The target is Immunity protein 26 from Hyphomicrobiales, possibly a single domain of it: MKRSYPDSSVFLVPLKDGGFARGVVARTAPTGKLLLGYFFGPRLASQTDVDLSGLEPNDAVLSLRFGDLGLFKGLWRVVGKLPSWDPTKWPMPNAVRRDPLGKTKPILIRYDDNDPSKILSEEVLENDNDLPADGLAGYAFVEAKLSKLLA

The starting binder is a nanobody (VHH) of 125 residues: DVQLVESGGGLVQPGGSLRLSCAASGRTLSSYSNGWFRQAPGKAREFVVAIARDGTTFDAVSLEGRFTISRDNAKNTVYLQINSLRPEDTAVYYCASSWDDEFGDDIEYDDSYYWGQGTLVTVSS

Structure prediction before any mutation:
């Protein structure tokens, strides 16, 4: 079966200590392999009767760019779509690349509004900030991170 | 030059244990995501286990928790502990580091990763 998780899809992420978190696909790169995700508490005990309403971007406990392998392999089960979908309410987050050796200044990365794989602009920052580190997450990292956040 | 050097591979019996090491030169590994991948003969390289830049550890679910990563910052070395070895664990094991990605998927952005040369683990049947 081909990729079956278009924007607005709601899916379940299994957690290390049992249970599930809900995730939402907010953007999809043209290849379908790189996505923007918003992820939500609380930890759900069951995969059945999952409430798809009331998920708002400001309530997410985690948002990031991620590879689709968890969805593609069926490890993260798609359970439906949001009842209404307005992508403008689910922004592409900005991120910062920080040289781990500290030899260069931080770089603000802005992604294209519709393509989470396409850098729109890069801006050298004179000073660092509190924005999240730029990067791409695999499904195992997302599972581990959510397990800790929702412990 | 940034160099990652794996060691500790060898021949082991099924059910045994093995610890692999990945020593880095020229770079502080604690500022990177560090991971282990493996490639069996005739197969694609696959993710095994990693430690994120924030210290979160994570592994491939199919490996049933038999693989544990740890990091010794004083020695600038990352370790892979392999327990309950099975013949299907026979592979070349590669250490990898990334400063801008968190591992856990297939190797889609190979050019952004630093790789070691690999160490062979053979599990006799």
């Amino acid at each position: 079966m081909k990729r079956s998780y278009p924007d607005s899809s709601v899916f379940l992420v299994p957690l290390k200590d049992g249970g599930f978190a809900r995730g939402v696909v907010a953007r999809t790169a043209p290849t379908g392999k790189l996505l923007l995700g918003y992820f939500f508490g609380p930890r759900l005990a069951s995969q059945t009767d999952v409430d798809l309403s009331g998920l708002e971007p400001n309530d997410a406990v985690l948002s990031l760019r991620f590879g689709d392998l968890g969805l593609f392999k069926g490890l993260w089960r798609v359970v439906g779509k949001l009842p209404s979908w307005d992508p403008t309410k689910w922004p592409m987050p900005n991120a910062v690349r920080r040289d781990p050796l500290g030899k260069t200044k931080p770089i603000l990365i802005r992604y294209d509004d519709n393509d989470p794989s396409k850098i729109l602009s890069e801006e050298v920052l004179e000073n660092d900030n509190d924005l999240p580190a730029d990067g791409l997450a695999g499904y195992a990292f997302v599972e581990a991170k959510l397990s800790k956040l929702l412990a | 030059d940034v160099q990652l050097v794996e060691s500790g591979g060898g021949l082991v019996q099924p059910g045994g244990s093995l610890r692999l090491s990945c020593a880095a030169s020229g770079r502080t590994l604690s500022s990177y995501s560090n991971g282990w991948f493996r490639q069996a003969p005739g197969k694609a390289r696959e993710f095994v286990v990693a430690i994120a830049r924030d210290g979160t550890t994570f592994d491939a679910v199919s490996l049933e928790g038999r693989f544990t990563i740890s990091r010794d910052n004083a020695k600038n070395t990352v370790y892979l502990q392999i327990n309950s070895l099975r013949p299907e664990d026979t592979a070349v094991y590669y250490c990898a580091s990334s400063w801008d990605d968190e591992f856990g998927d297939d190797i889609e952005y190979d050019d952004s990763y630093y790789w070691g040369q690999g160490t062979l683990v053979t599990v006799s049947s």

Residues are numbered sequentially along each chain, without an antibody numbering scheme. The site on the target includes a loop running from Asp134 to Gly138, helical residues from Tyr139 to Lys148, and a stretch from Arg97 to Thr104 that is mostly loop, along with Leu69. All structures and outcomes here come from a computer model and await experimental testing.

Each step applies one or more swaps to the template, the best design so far, and is compared with it. The starting nanobody has no reliable placement on the target, so its residues begin with no contacts that can be assigned.

The first step makes the swap Asp105→Ile in the binder's CDR3, replacing a short acid with a branched hydrocarbon. Predicted affinity is lower. The variant also fails to settle on the target, so contacts offer no explanation, and the template stays as it is.

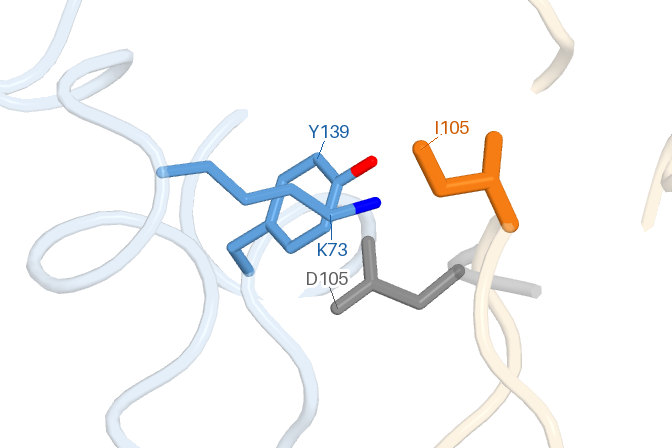
Asp105→Ile near target Lys73 and Tyr139, with the old binder laid onto the new pose; in the close-ups the old side chain is gray, the new one orange and target residues blue. Each close-up shows one of several predicted models, with close polar atoms joined by dashes; the text counts only contacts that most of the models share.

The next step combines Phe58→Leu and Asp59→Pro, neighbors in CDR2. Computed binding goes down, and no clear pose emerges. Leucine gives up an aromatic ring and proline constrains the backbone, but their effects cannot be separated.

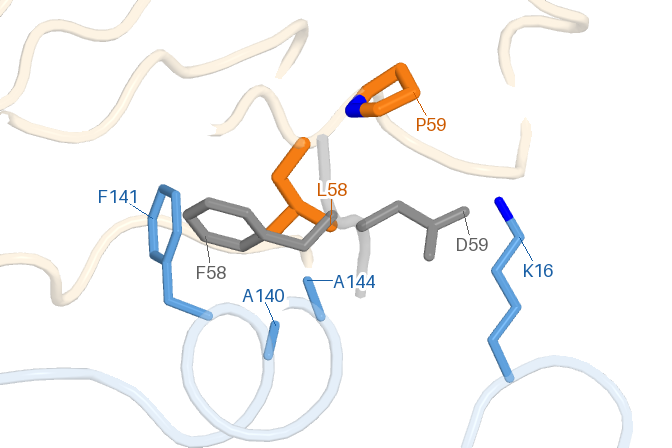
Phe58→Leu and Asp59→Pro, with target Lys16, Ala140, Phe141 and Ala144.

Tyr32→Val in CDR1 is then paired with Phe58→Tyr, removing one ring and adding a hydroxyl to another. Predicted binding is reduced. With the placement still uncertain, neither swap can be tied to a contact.

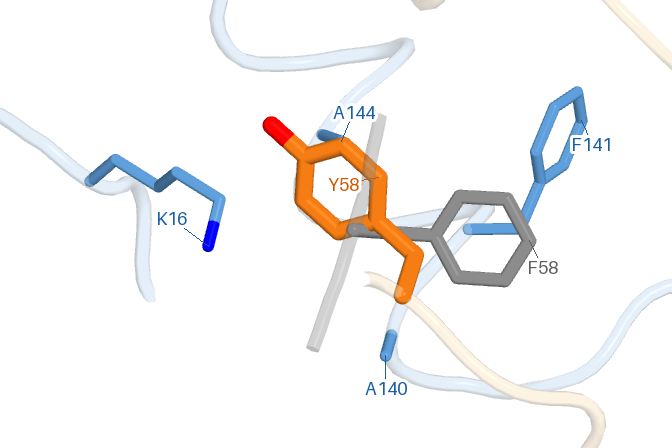
Phe58→Tyr, with target Lys16, Ala140, Phe141 and Ala144.

Another step enlarges two CDR2 residues, through Ala52→Met and Phe58→Trp, and shrinks a CDR3 ring through Trp99→Tyr. The result is lower predicted affinity. The binder remains without a definite pose, and the cause is unclear.

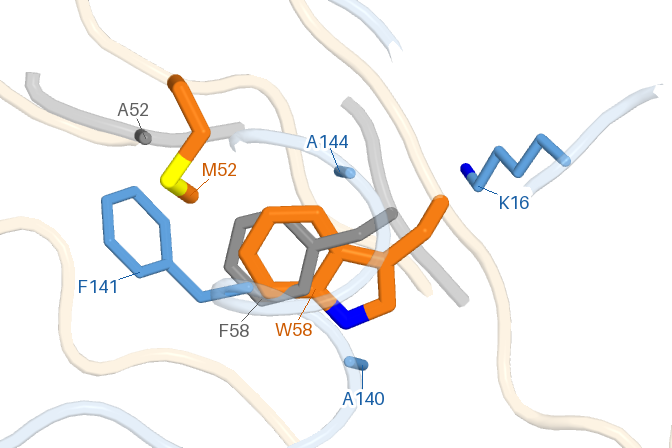
Phe58→Trp and Ala52→Met, with target Lys16, Ala140, Phe141 and Ala144.

Phe58→Leu returns, now with Tyr32→Arg and, in CDR3, Asp101→Asn. Computed binding goes down. Making this acid-rich binder less negative is evidently not enough in this combination, which again has no dependable placement.

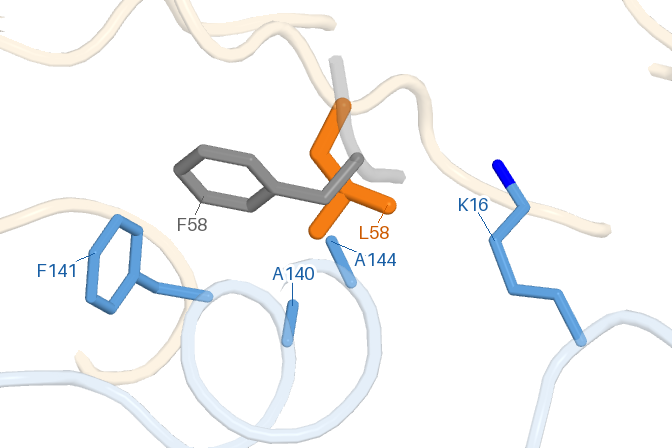
Phe58→Leu, with target Lys16, Ala140, Phe141 and Ala144.

Arg53→Leu removes a positive charge from CDR2, while Asp100→Glu lengthens an acid in CDR3. Together they reduce predicted binding. The variant has no settled interface from which to read a reason.

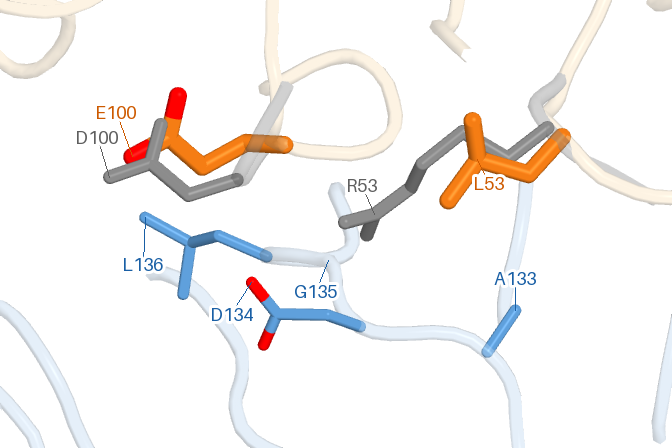
Asp100→Glu and Arg53→Leu beside target residues Ala133 to Leu136, with the old binder laid onto the new pose.

The following step replaces three acids at once: Asp54→Gly in CDR2, and Asp100→Val and Asp105→Trp in CDR3. Predicted affinity is lower. These swaps offer more hydrophobic surface, yet the model still cannot place the binder with confidence.

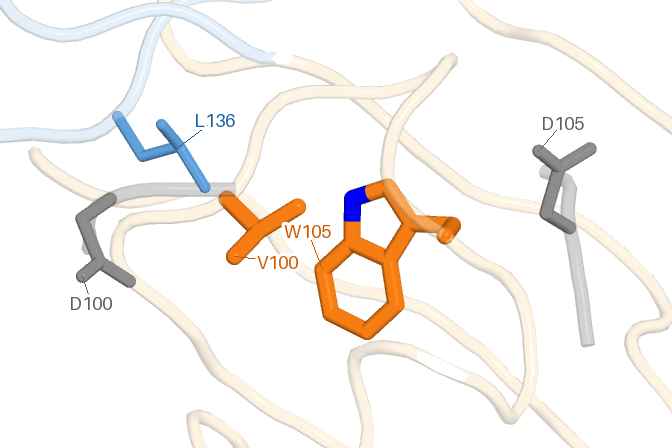
Asp105→Trp and Asp100→Val, with target Leu136 and the old binder laid onto the new pose.

Phe58→Met is tried alone, exchanging a rigid ring for a flexible nonpolar chain. Computed binding goes down, and the pose stays uncertain. Because nothing else changes, this step does suggest that position 58 prefers phenylalanine to methionine.

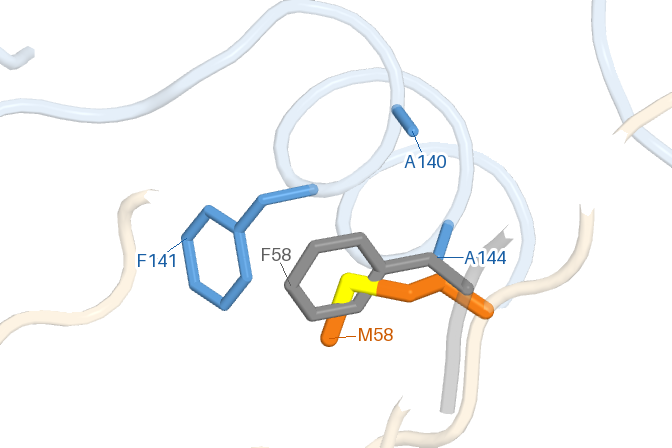
Phe58→Met, with target Ala140, Phe141 and Ala144.

Still working from the starting sequence, a step joins Ser31→Tyr in CDR1 with Glu102→Asn in CDR3. Predicted binding is improved, and the binder now takes a defined position. Its Tyr31 rests against target Pro100, while its Asn102 only grazes target Leu136, Ala137 and Gly138. Aromatic rings pack well on proline, so the tyrosine may supply a foothold, though shedding a charge beside the target loop could also help. Both swaps pass into the template.

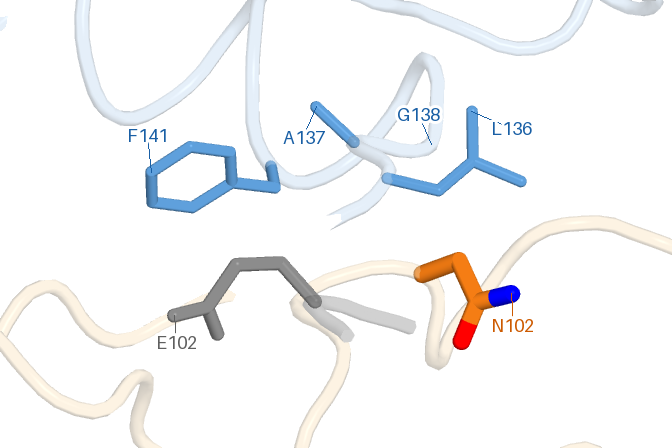
Glu102→Asn, with target Leu136, Ala137, Gly138 and Phe141.

On this template come Arg53→Tyr and Phe58→Tyr. The binder's Arg53 hydrogen bonds to the backbone of target Asp134, and its Phe58 lies against target Ala140, Phe141 and Ala144. Predicted affinity is lower, and the defined pose is lost. Tyrosine may be unable to reproduce the arginine's hydrogen bond, and a hydroxyl at 58 may suit the nonpolar helix face poorly. A close fit there would agree with the losses in every other variant at 58, though only methionine is tested alone.

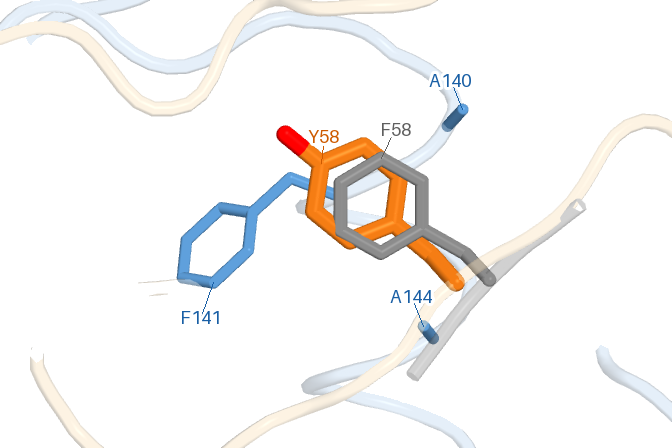
Phe58→Tyr, with target Ala140, Phe141 and Ala144.

The next swaps are Ser33→Ala in CDR1 and Trp99→Arg in CDR3. Ser33 has no consistent contact with the target, whereas Trp99 packs against target Arg97. Computed binding goes up by a large margin. Neither new residue holds a steady contact, and although binder Glu108 now meets target Leu69, the contacts do not account for so big a gain. The pair may help the binder's loops sit better, but that is conjecture. Both swaps are kept.

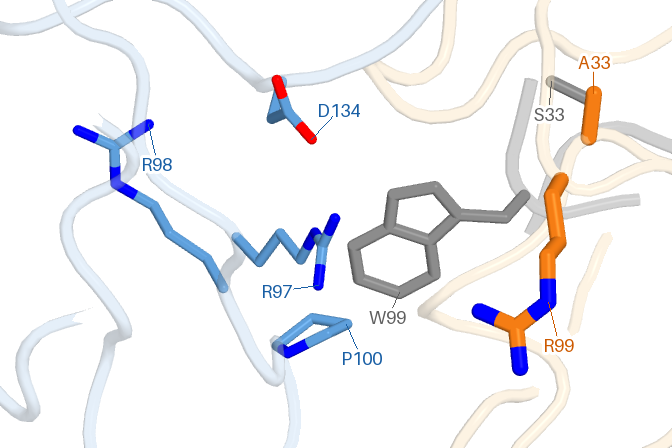
Trp99→Arg and Ser33→Ala, with target Arg97, Arg98, Pro100 and Asp134.

Tyr31→Arg is then combined with Gly104→Phe in CDR3. In the current template, binder Tyr31 packs against target Arg98 and Asp99 and hydrogen bonds to target Thr104, while binder Gly104 just brushes target Tyr139 and Ala140. Predicted binding is sharply reduced, and the binder no longer has a clear placement. Arginine at 31 probably forfeits the ring's packing and brings positive charge near target Arg98. Phenylalanine at 104 may find no room where glycine approaches the helix. Either could be responsible.

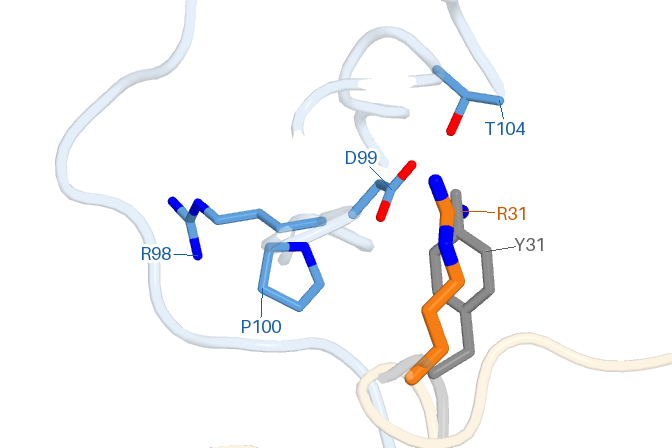
Tyr31→Arg, with target Arg98, Asp99, Pro100 and Thr104 and the variant laid onto the earlier design's pose.

A further step makes Arg53→Phe, Asp101→Glu and Phe103→Asn. Binder Arg53 still bonds to the backbone of target Asp134. Binder Asp101 forms backbone-to-backbone hydrogen bonds with target Leu136 and Gly138 and packs against target Phe141, while binder Phe103 lightly touches target Ala140 and Phe141. Predicted affinity is much lower, with no reliable pose remaining. Phenylalanine, like the leucine tried earlier at 53, has no side-chain hydrogen bond donor. Glutamate retains the backbone groups at 101, but its extra length might disturb their alignment. The loss cannot be divided among the three swaps.

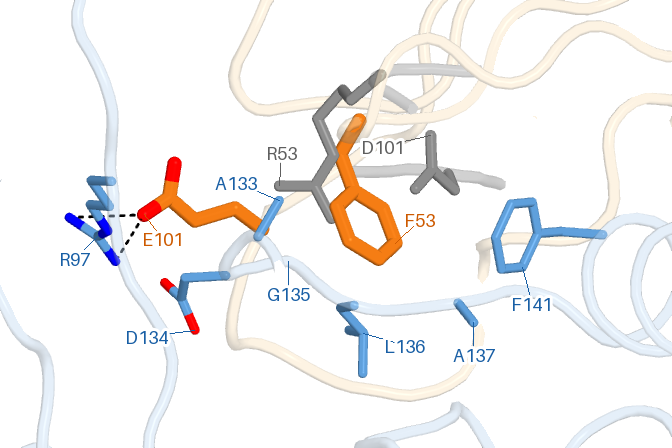
Arg53→Phe and Asp101→Glu, with target Arg97, Ala133 to Ala137, and Phe141.

Next are Thr56→Val in CDR2, and Ile107→Pro and Asp110→Glu in CDR3. Thr56 packs against target Phe141 and Lys148, and the other two have no lasting contact. Computed binding goes up. Val56 now lies against target Ala144 and Lys145, while Pro107 and Glu110 still make no steady contact.

The rest of CDR3 rearranges its contacts. The backbone of binder Gly104 gains a hydrogen bond to target Tyr139, binder Asp105 packs on target Leu69, and binder Tyr109 meets target Leu136. In exchange, Asp105 loses a hydrogen bond to the backbone of target Ala140, binder Asp106 loses a salt bridge with target Lys73, and binder Glu108 leaves Leu69. Valine, which has a methyl in place of threonine's hydroxyl, plausibly suits the helix face, and proline may reshape CDR3. No swap is isolated, and all three join the template.

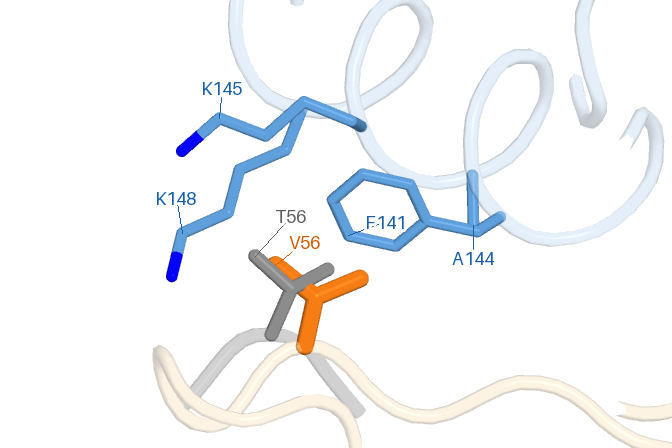
Thr56→Val, with target Phe141, Ala144, Lys145 and Lys148.

Leu29→Ile changes only the branching of a CDR1 side chain that has no regular contact with the target. Predicted affinity is higher. Ile29 has no such contact either, but its neighbors gain some: binder Thr28 hydrogen bonds to target Asp99, and binder Ser30 packs against target Leu101. Binder Arg53 also comes close to the like charge of target Arg97, a possible cost. The likely benefit is indirect, with isoleucine adjusting how CDR1 presents its surface. The swap is carried forward.

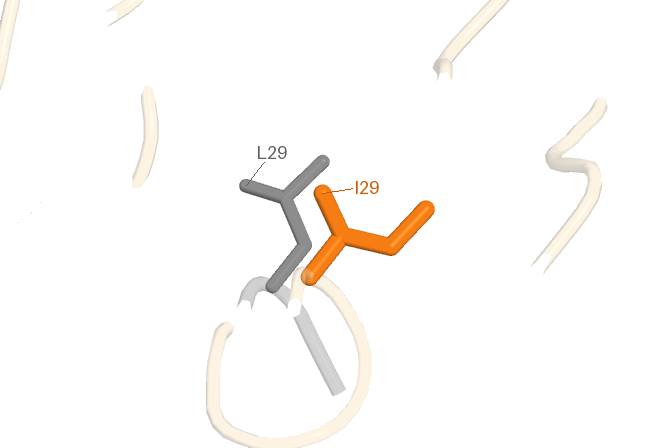
Leu29→Ile, with no target residue close enough to be drawn.

Asp105→Glu and Tyr109→Phe follow, both in CDR3. Binder Asp105 packs against target Leu69, Gly138 and Tyr139 and hydrogen bonds to the Tyr139 backbone, while binder Tyr109 rests on target Leu136. Predicted binding is essentially unchanged. Glu105 packs against target Gly67, Leu69 and Gly138 and bonds to the backbones of both Leu69 and Tyr139, and Phe109 stays on Leu136. Binder Glu108 gains a salt bridge with target Lys33, but the Thr28 bond to target Asp99 and the Phe58 contact with target Ala144 disappear. These gains and losses may cancel, and the template is retained.

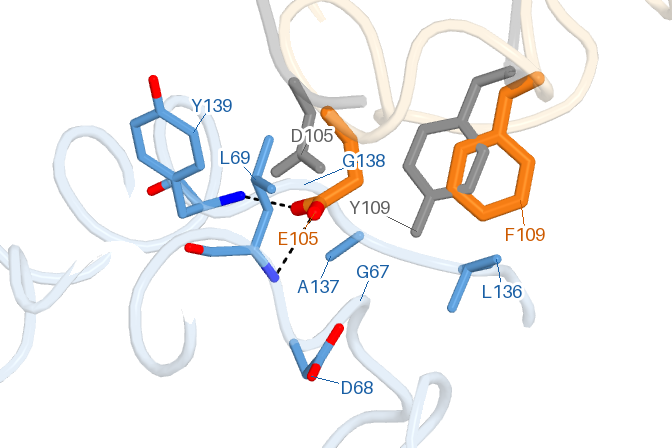
Asp105→Glu and Tyr109→Phe, with target residues Gly67 to Leu69 and Leu136 to Tyr139.

The best design overall is therefore the template that carries Leu29→Ile, Ser31→Tyr, Ser33→Ala, Thr56→Val, Trp99→Arg, Glu102→Asn, Ile107→Pro and Asp110→Glu. Its predicted affinity is far higher than that of the start, and the model places it with confidence.

Its sequence is: DVQLVESGGGLVQPGGSLRLSCAASGRTISYYANGWFRQAPGKAREFVVAIARDGVTFDAVSLEGRFTISRDNAKNTVYLQINSLRPEDTAVYYCASSRDDNFGDDPEYEDSYYWGQGTLVTVSS

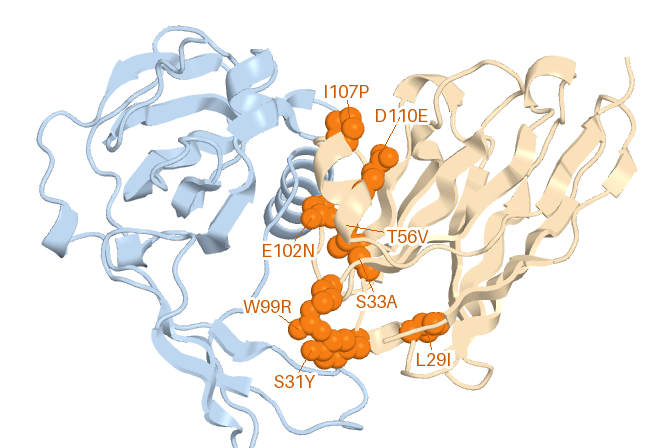
The whole final complex, with the target pale blue, the binder pale orange and side chains that differ from the start as orange spheres.

On the target's helix, the predictions favor nonpolar side chains of the right size. Binder Ala52, Val56 and Phe58 together cover target Ala140, Phe141, Ala144 and Lys145, and binder Asp54 adds a salt bridge to Lys145. On the stretch from target Arg97 to Leu101, they favor an aromatic residue at binder 31, flanked by small hydroxyl residues at 28 and 30 that hydrogen bond to target Asp99.

Around the target loop, the modelled interface relies on hydrogen bonds to backbone. Binder Arg53 reaches target Asp134, binder Asp100 bonds to Leu136 while forming a salt bridge with target Arg97, and binder Asp101 pairs its backbone with that of Gly138. Binder Gly104 and an acid at 105 engage target Tyr139, and a ring at binder 109 covers target Leu136. Glutamate at 105 and phenylalanine at 109 are tolerated as a pair.

The predictions argue against replacing binder Phe58, or putting hydrophobic residues in place of Arg53, Gly104 or the acids at 100 and 105, although most of that evidence comes from combined swaps, many on a binder with no settled pose. They also favor changes away from direct contact, isoleucine at 29 being the clearest case, probably because this site needs the binder's loops held in the right shape.